# Fitting a nanobody to a surface of mixed chemistry

How can a binder cover nonpolar side chains without stripping water from nearby charges and leaving them unpaired? The target, a master regulator for biofilm formation from Paenibacillaceae, poses this question with helices that mix isoleucines and valines with glutamines and acids.

Target sequence: MEHFTNTEMVVREDILAKTKELAQLLTTSTEVQFYQQAERQIATNEHIQTLISAIKKKQKEIVAFEKFDNEVMVKKIEKEIEDLQDELDNIPIVREFQQSQVDINYQLQLVMSVIRDTIADKINVEAGETPPPSTCSE

Starting nanobody: EVQLVESGGGVVQPGGSLRLSCVASRISYSSYRMAWYRQTPGNQRDWLATIKPAGTTKYADSVKGRFTVSRDNAKNTVYLQMNSLRPEDTALYYCRDESHDYWGQGTLVTVSS

The two are predicted to dock like this:
């Protein structure tokens, strides 16, 4: 015998629909549009793609040397990857792309915190006057 | 600038399981040594597990046999599979890039009846 009802499915469907509306709104944000523009420029930039390919190739090499326990070569290749990564990170469109990811993640964290705080307010009101513990902050 | 983002935390009953993920905000992010840590209020962060690109792992004795760290190099993602969870596993869980000393903001795991 099933323990859930059609009422529970309707409520979840309504929440899902609102979640999809929120997601669609978030995709129109300036941060997401910057991400998409930067991504297109990165995909067509030969120098950037050469750096990305070089990093990926060296990461595969590191796997091989790790399997052979060759720590000297691992450290050497780590340094080469760091140098390539630094060169990549100093390209302005790459920096903008990476910043847009940080900005999008921050937006998602804000949205999630608003949802979390709203739910917590309802829980605190039902449980009484106990405020959130201050001793758990870092 | 690199941001490590953990996800997959939540509330689970004792004996339950959770899978945490860690991703970075950097193109073709490559880190030789990735690790998981956890922190309870008033304590320092405790090391749990480390993983290298070929899958070489190390575990703290407190989680050995219950937790499994893995990585998908193509997706630049590190995972922590947590099984047989106990109330003492309740903590804020952090991903760390030990090669570059970057930390995530953490994801909360609560193990409670």
């Amino acid at each position: 015998m099933e323990h859930f009802t059609n009422t529970e499915m309707v409520v979840r469907e309504d929440i899902l629909a609102k979640t999809k509306e929120l997601a669609q709104l978030l995709t129109t944000s300036t941060e997401v549009q910057f991400y998409q523009q930067a991504e297109r420029q990165i995909a067509t930039n030969e120098h950037i793609q050469t750096l990305i390919s070089a990093i990926k190739k060296k990461q595969k090499e590191i796997v091989a040397f790790e399997k052979f326990d060759n720590e000297v070569m691992v450290k050497k290749i780590e340094k080469e990857i760091e140098d390539l990564q630094d060169e990549l990170d100093n390209i302005p469109i790459v920096r903008e792309f990476q910043q847009s990811q940080v900005d999008i993640n921050y937006q998602l964290q804000l949205v999630m915190s608003v949802i979390r705080d709203t739910i917590a307010d309802k829980i605190n009101v039902e449980a009484g006057e106990t405020p959130p513990p201050s001793t758990c902050s870092e | 600038e690199v941001q490590l983002v953990e996800s997959g935390g939540g509330v689970v009953q004792p004996g339950g399981s959770l899978r945490l993920s860690c991703v970075a905000s950097r193109i073709s992010y490559s880190s030789y040594r990735m690790a998981w840590y956890r922190q309870t209020p008033g304590n320092q962060r405790d090391w749990l597990a480390t993983i290298k690109p070929a899958g070489t792992t190390k575990y703290a004795d407190s989680v050995k046999g219950r937790f499994t760290v893995s990585r998908d190099n193509a997706k630049n993602t590190v995972y922590l599979q947590m099984n047989s969870l106990r109330p003492e596993d309740t903590a804020l869980y952090y991903c760390r890039d030990e090669s570059h000393d970057y930390w995530g903001q953490g994801t909360l795991v609560t193990v409670s009846s």

Every verdict on binding comes from a computed assessment of a modelled structure, with nothing measured. Numbering is sequential along each chain and follows no antibody scheme. Residues belong to the nanobody unless marked as the target's. Each candidate is compared with the parent sequence, the best design so far.

## The CDR1 and CDR2 loops

Problem 1. What follows from S to P at position 30 in CDR1 and A to P at position 54 in CDR2?

Solution. Predicted binding is much weaker, with no reliable bound arrangement. S30 only grazes the target, but A54 makes a backbone hydrogen bond to target E66. Proline lacks an amide hydrogen and restricts the backbone, so it may break that bond or distort either loop.

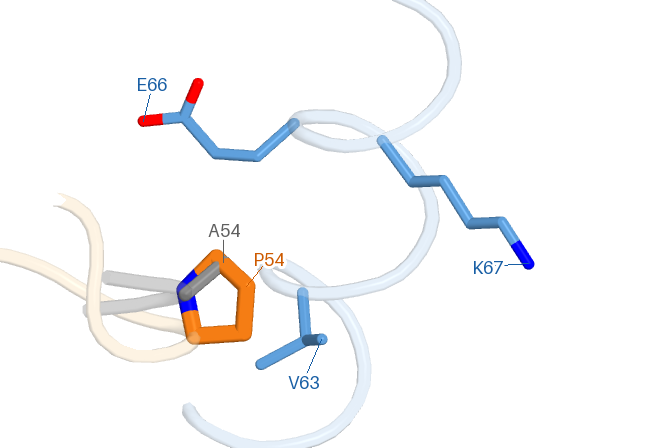
A to P at position 54, with the old side chain gray, the new one orange, and target V63, E66 and K67 blue. Each close-up shows one of several predicted models, with close polar atoms joined by dashes; the text counts only contacts that most of the models share.

Problem 2. How do Y to F at position 29 and A to V at position 54 fare?

Solution. They are expected to reduce affinity sharply, and the nanobody's placement becomes uncertain. Y29, which brushes target Q85, loses its hydroxyl, while branched valine may crowd target E66 and K67 where alanine fits. Either could be responsible.

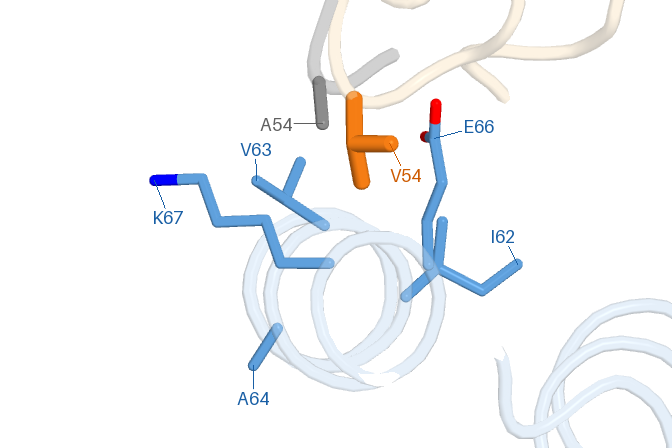
A to V at position 54, overlaid on the parent sequence's pose near target V63, E66 and K67.

Problem 3. What about R to Y at position 26 with Y to S at position 29?

Solution. This candidate is predicted to destabilize the complex severely and has no dependable pose. Tyrosine cannot reproduce the salt bridge from R26 to target D89, and serine removes the ring at position 29. The two effects cannot be separated here.

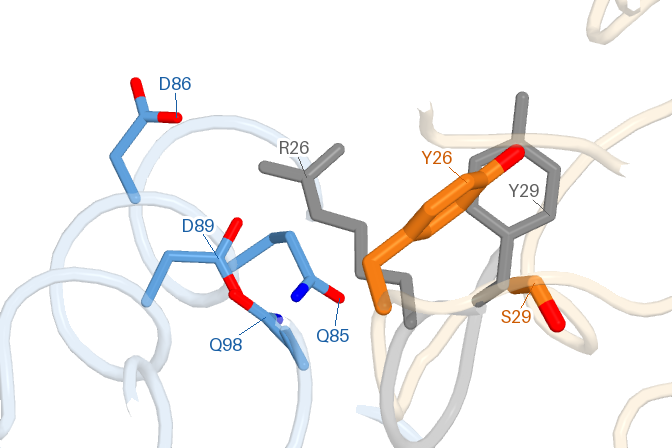
R to Y at position 26 and Y to S at position 29, with target Q85, D89 and Q98.

Problem 4. What happens with I to L at position 27 and S to G at position 30?

Solution. The pair is computed to be unfavorable, leaving the binding geometry unresolved. I27 nestles among target I42, I52, L88, V94 and F97. Leucine branches differently and may fit this hydrophobic pocket less well, while glycine may loosen the loop.

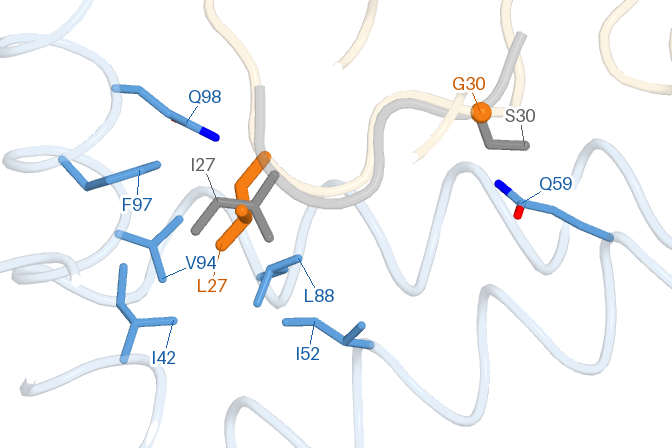
I to L at position 27 and S to G at position 30, with target I42, I52, Q59 and F97.

Problem 5. What is the effect of I to L at position 27, Y to A at 29, Y to F at 32 and G to Q at 55?

Solution. Together they are predicted to weaken binding greatly. They alter the pocket residue, the ring lying against target I62, V74 and E78, and two residues with marginal contacts. No trustworthy pose emerges to show which matters.

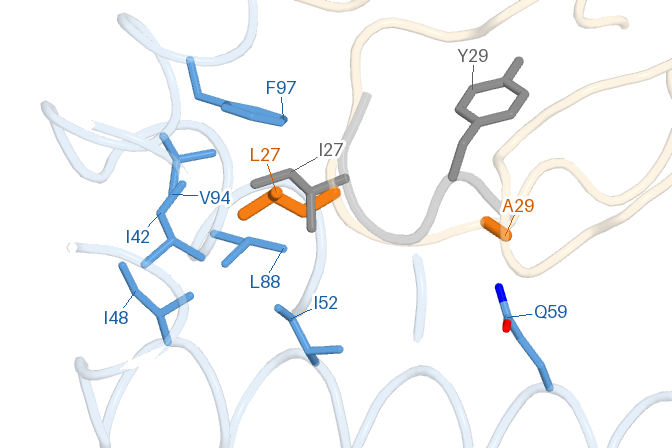
I to L at position 27 and Y to A at position 29, with target I42, I52, L88 and F97.

Problem 6. How does the site respond to R to D at position 26 and S to A at position 28?

Solution. Predicted binding is far weaker, and the new contacts cannot be assigned. Aspartate puts a negative charge where arginine pairs with target D89, making repulsion plausible. Losing the S28 hydroxyl beside target I55 may also contribute.

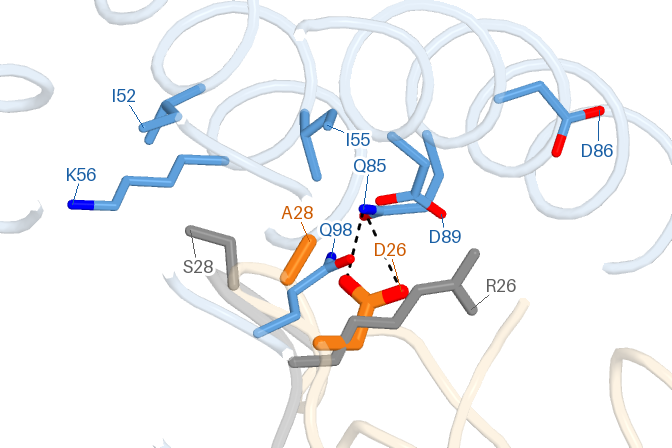
R to D at position 26 and S to A at position 28, with target I55, D86 and D89.

Problem 7. What do S to G at position 28 and Y to F at position 32 do?

Solution. They are expected to enhance affinity, and this candidate becomes the parent sequence. The ring at 32 keeps target I62 and E78 and trades target V74 for I81, a neighbor that may suit the less polar phenylalanine. G28 gives up close packing with target I55, while the S31 backbone gains a hydrogen bond to target Q59. Neither mutation can be credited alone.

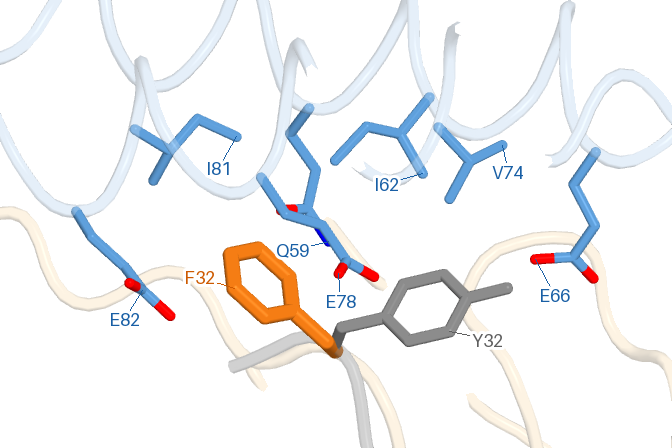
Y to F at position 32, with target I62, V74, E78 and I81.

## Around target Q59, Q85 and D89

Problem 8. What results from S to G at position 30, S to D at 31, P to K at 53 and G to A at 55?

Solution. The combination is predicted to weaken binding. Positions 30 and 31 both lose hydrogen bonds to target Q59. K53 lies against target Q59 and I62, apparently without compensating, and A55 finds no lasting partner.

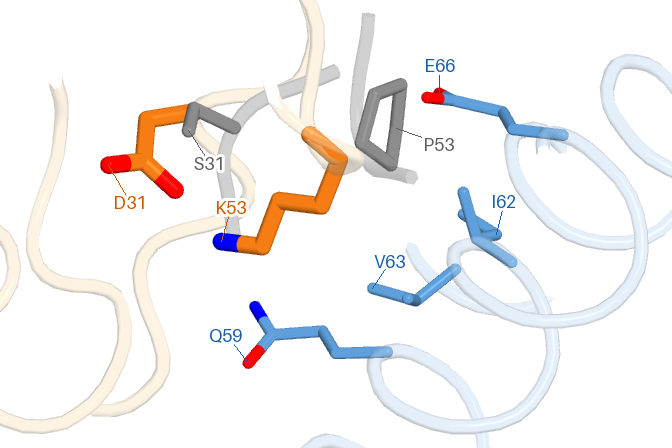
P to K at position 53 and S to D at position 31, with target Q59, I62 and E66.

Problem 9. How do R to K at position 26, S to Y at 30, F to I at 32 and A to S at 54 fare together?

Solution. This set is computed to be unfavorable. K26 retains the salt bridge to target D89, and S54 adds a hydrogen bond to target E66. The cost may lie in the lost hydrogen bond from position 30 to target Q59, or in the packing that I32 and S54 surrender with target I81 and K67, respectively.

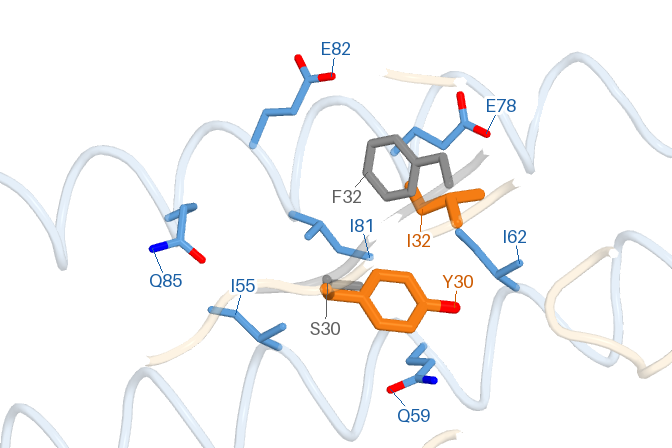
F to I at position 32 and S to Y at position 30, with target I55, Q59, I62 and I81.

Problem 10. What does Y to S at position 29 do alone?

Solution. It is expected to reduce affinity greatly, and no convincing pose remains. Y29 only skims target Q85, so its contacts do not explain the result. The ring may instead support the shape of CDR1.

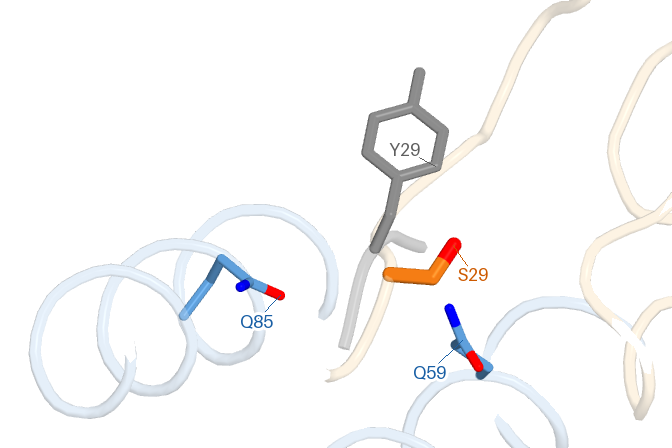
Y to S at position 29, with target Q59 and Q85.

Problem 11. What does R to K at position 26 do alone?

Solution. Predicted binding is stronger, and K26 joins the parent sequence. Lysine keeps the salt bridge to target D89 and adds packing against target Q85 and Q98, while the S25 backbone gains a hydrogen bond to target Q101. The slimmer cation may simply fit better, suggesting that the other mutations account for the loss in candidate 9.

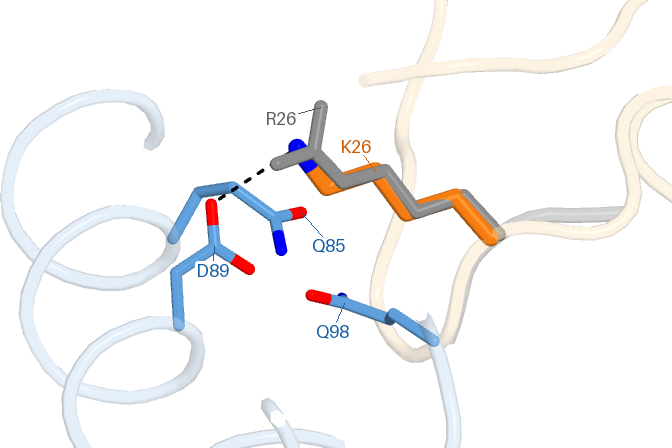
R to K at position 26, with target Q85, D89 and Q98.

## Around target E66 and I55

Problem 12. What follows from A to G at position 54 and T to S at position 56?

Solution. The pair is predicted to destabilize the complex. G54 retains the backbone hydrogen bond to target E66 but loses alanine's packing against target V63, E66 and K67, and S56 makes no persistent contact. CDR1 also loses contacts with target Q85, so the effect may spread between loops.

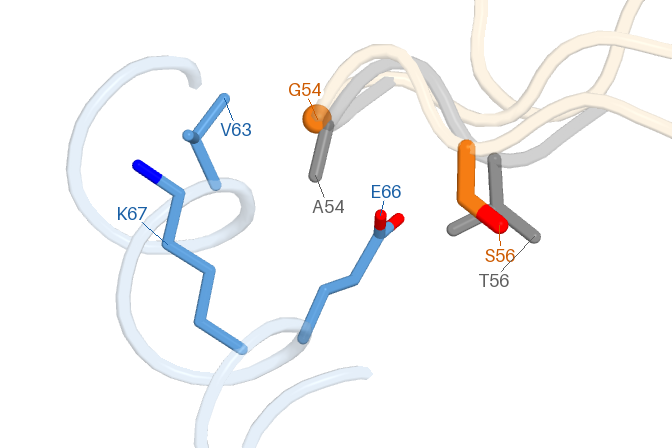
A to G at position 54 and T to S at position 56, with target V63, E66 and K67.

Problem 13. What about G to V at position 28, K to R at 52, P to L at 53 and A to G at 54?

Solution. These mutations are predicted to stabilize the complex, and all four enter the parent sequence. V28 rests against target I55, and its backbone hydrogen bonds to target Q85. R52 forms salt bridges with target E66 and E71, where lysine bridges only the latter. L53 adds target Q59 to proline's contact with target I62. G54 again sheds packing, so it may be tolerated without helping, but no single contribution is isolated.

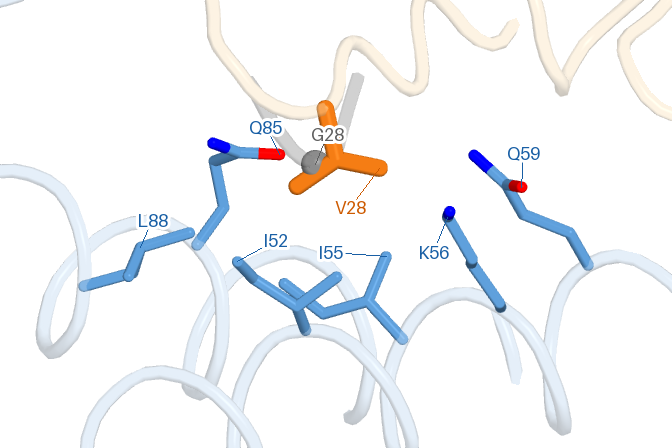
G to V at position 28, with target I52, I55, Q85 and L88.

Problem 14. How do G to Y at position 55 and T to S at position 56 compare with the parent sequence?

Solution. Predicted binding is essentially unchanged, so neither is kept. Both positions preserve their hydrogen bonds to target E66. Y55 gains contact with target V63 while S56 loses threonine's packing against target E66, perhaps an even trade.

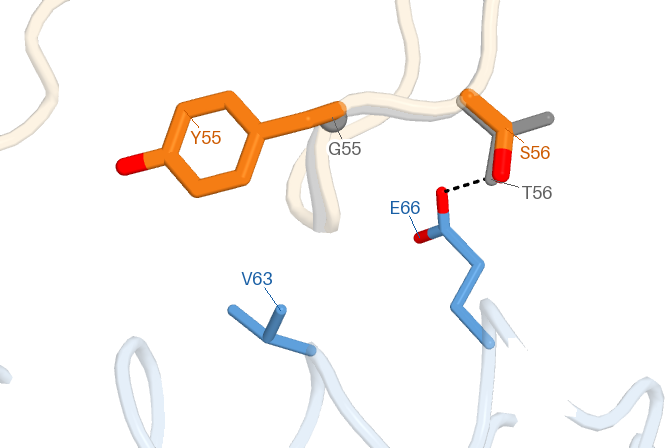
T to S at position 56 and G to Y at position 55, with target V63 and E66.

## CDR1 and the target's nonpolar patches

Problem 15. What happens on restoring two starting residues, with K to R at position 26 and F to Y at position 32?

Solution. The reversal is expected to reduce affinity. R26 still pairs with target D89 but loses contact with target Q98. Y32 gains a hydrogen bond to target E66 and shifts from target I81 and E82 toward I62 and V74, while R52 loses its salt bridge to target E66. New polar contacts elsewhere apparently do not compensate, and the direction agrees with candidates 7 and 11.

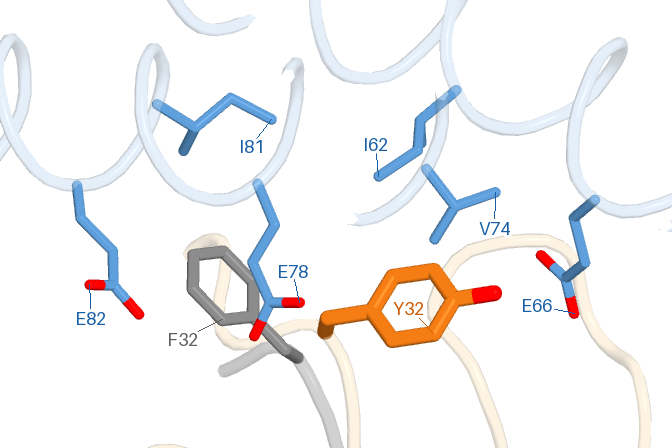
F to Y at position 32, with target E66, V74, E78 and I81.

Problem 16. What results from I to M at position 27 and V to I at position 28?

Solution. This candidate is computed to be highly unfavorable. M27 leaves the pocket of target I42, I52, V94 and F97 and merely grazes target Q101. I28 reaches target I52 and F97 instead, suggesting that the loop slips and only partly refills the pocket.

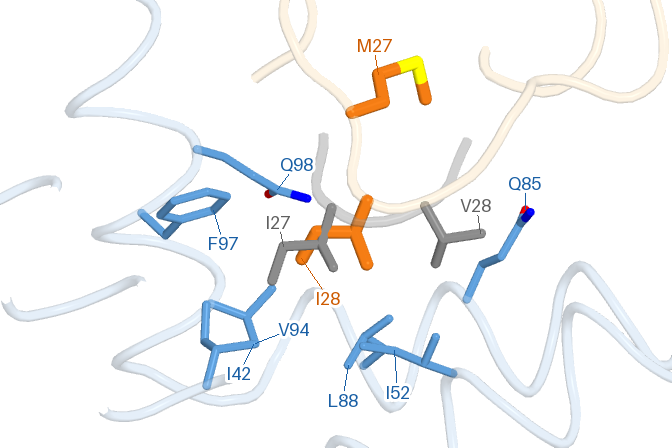
V to I at position 28 and I to M at position 27, with target I42, I52, V94 and F97.

Problem 17. What is the effect of I to T at position 27 and G to S at position 54?

Solution. Predicted binding is much weaker. Threonine is branched like isoleucine but smaller and polar, and it keeps only target F97 among the pocket contacts. S54 gains a hydrogen bond to target E66, but G55 and T56 lose theirs. Both loops may share the cost.

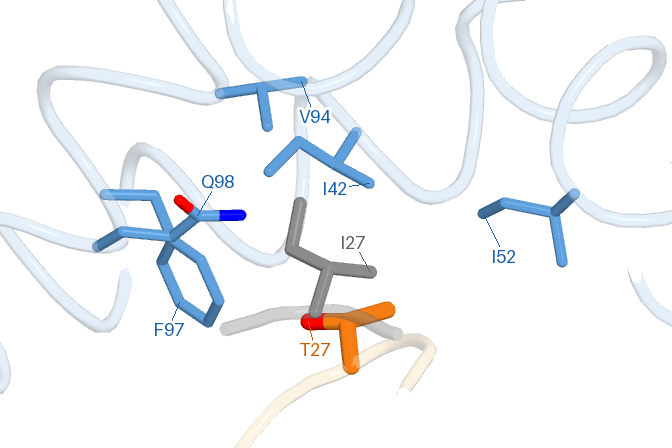
I to T at position 27, with target I42, I52, V94 and F97.

Problem 18. What does S to Y at position 30 do alone?

Solution. It is predicted to weaken binding. The ring settles against target I81, E82 and Q85, but serine's hydrogen bond to target Q59 disappears. A small polar partner seems worth more here than added bulk.

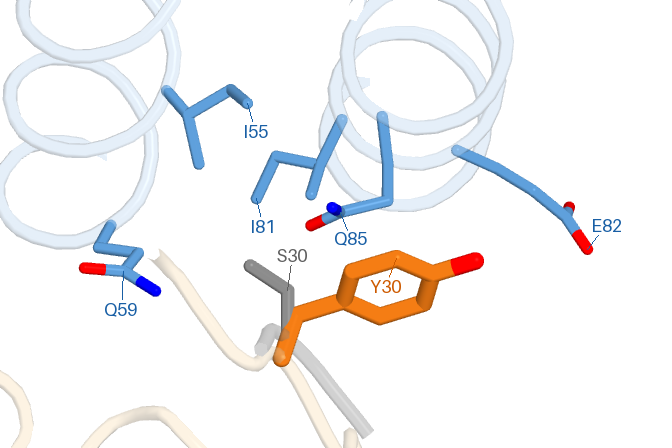
S to Y at position 30, with target Q59, I81, E82 and Q85.

## The whole interface

The best design overall is candidate 13: EVQLVESGGGVVQPGGSLRLSCVASKIVYSSFRMAWYRQTPGNQRDWLATIRLGGTTKYADSVKGRFTVSRDNAKNTVYLQMNSLRPEDTALYYCRDESHDYWGQGTLVTVSS

It differs from the start by carrying K26, V28, F32, R52, L53 and G54. Its predicted binding is far stronger, although the modelled interface is only moderately certain.

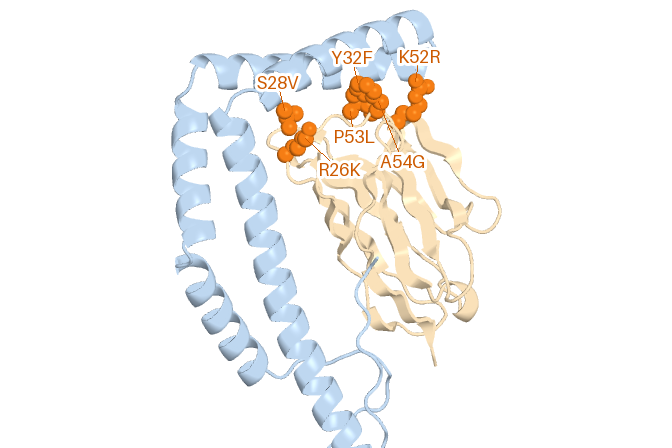
The final complex, with the target pale blue, the binder pale orange and side chains that differ from the start as orange spheres.

In CDR1, the predictions favor isoleucine at position 27 for the hydrophobic pocket and lysine at 26 for target D89. They also favor serine at 30 for target Q59, and tyrosine at 29 despite its sparse contacts. Nonpolar V28 and F32 are supported only in combination with other mutations.

In CDR2, the favored combination places arginine at 52 by target E66 and E71, leucine at 53 against target Q59 and I62, and a small residue at 54, with the backbone of positions 54 to 56 hydrogen bonding to target E66.

The predictions argue against serine at 29 and tyrosine at 30. With less certainty, because other mutations accompany them, they also argue against replacing I27, removing the positive charge at 26, and placing proline or valine at 54.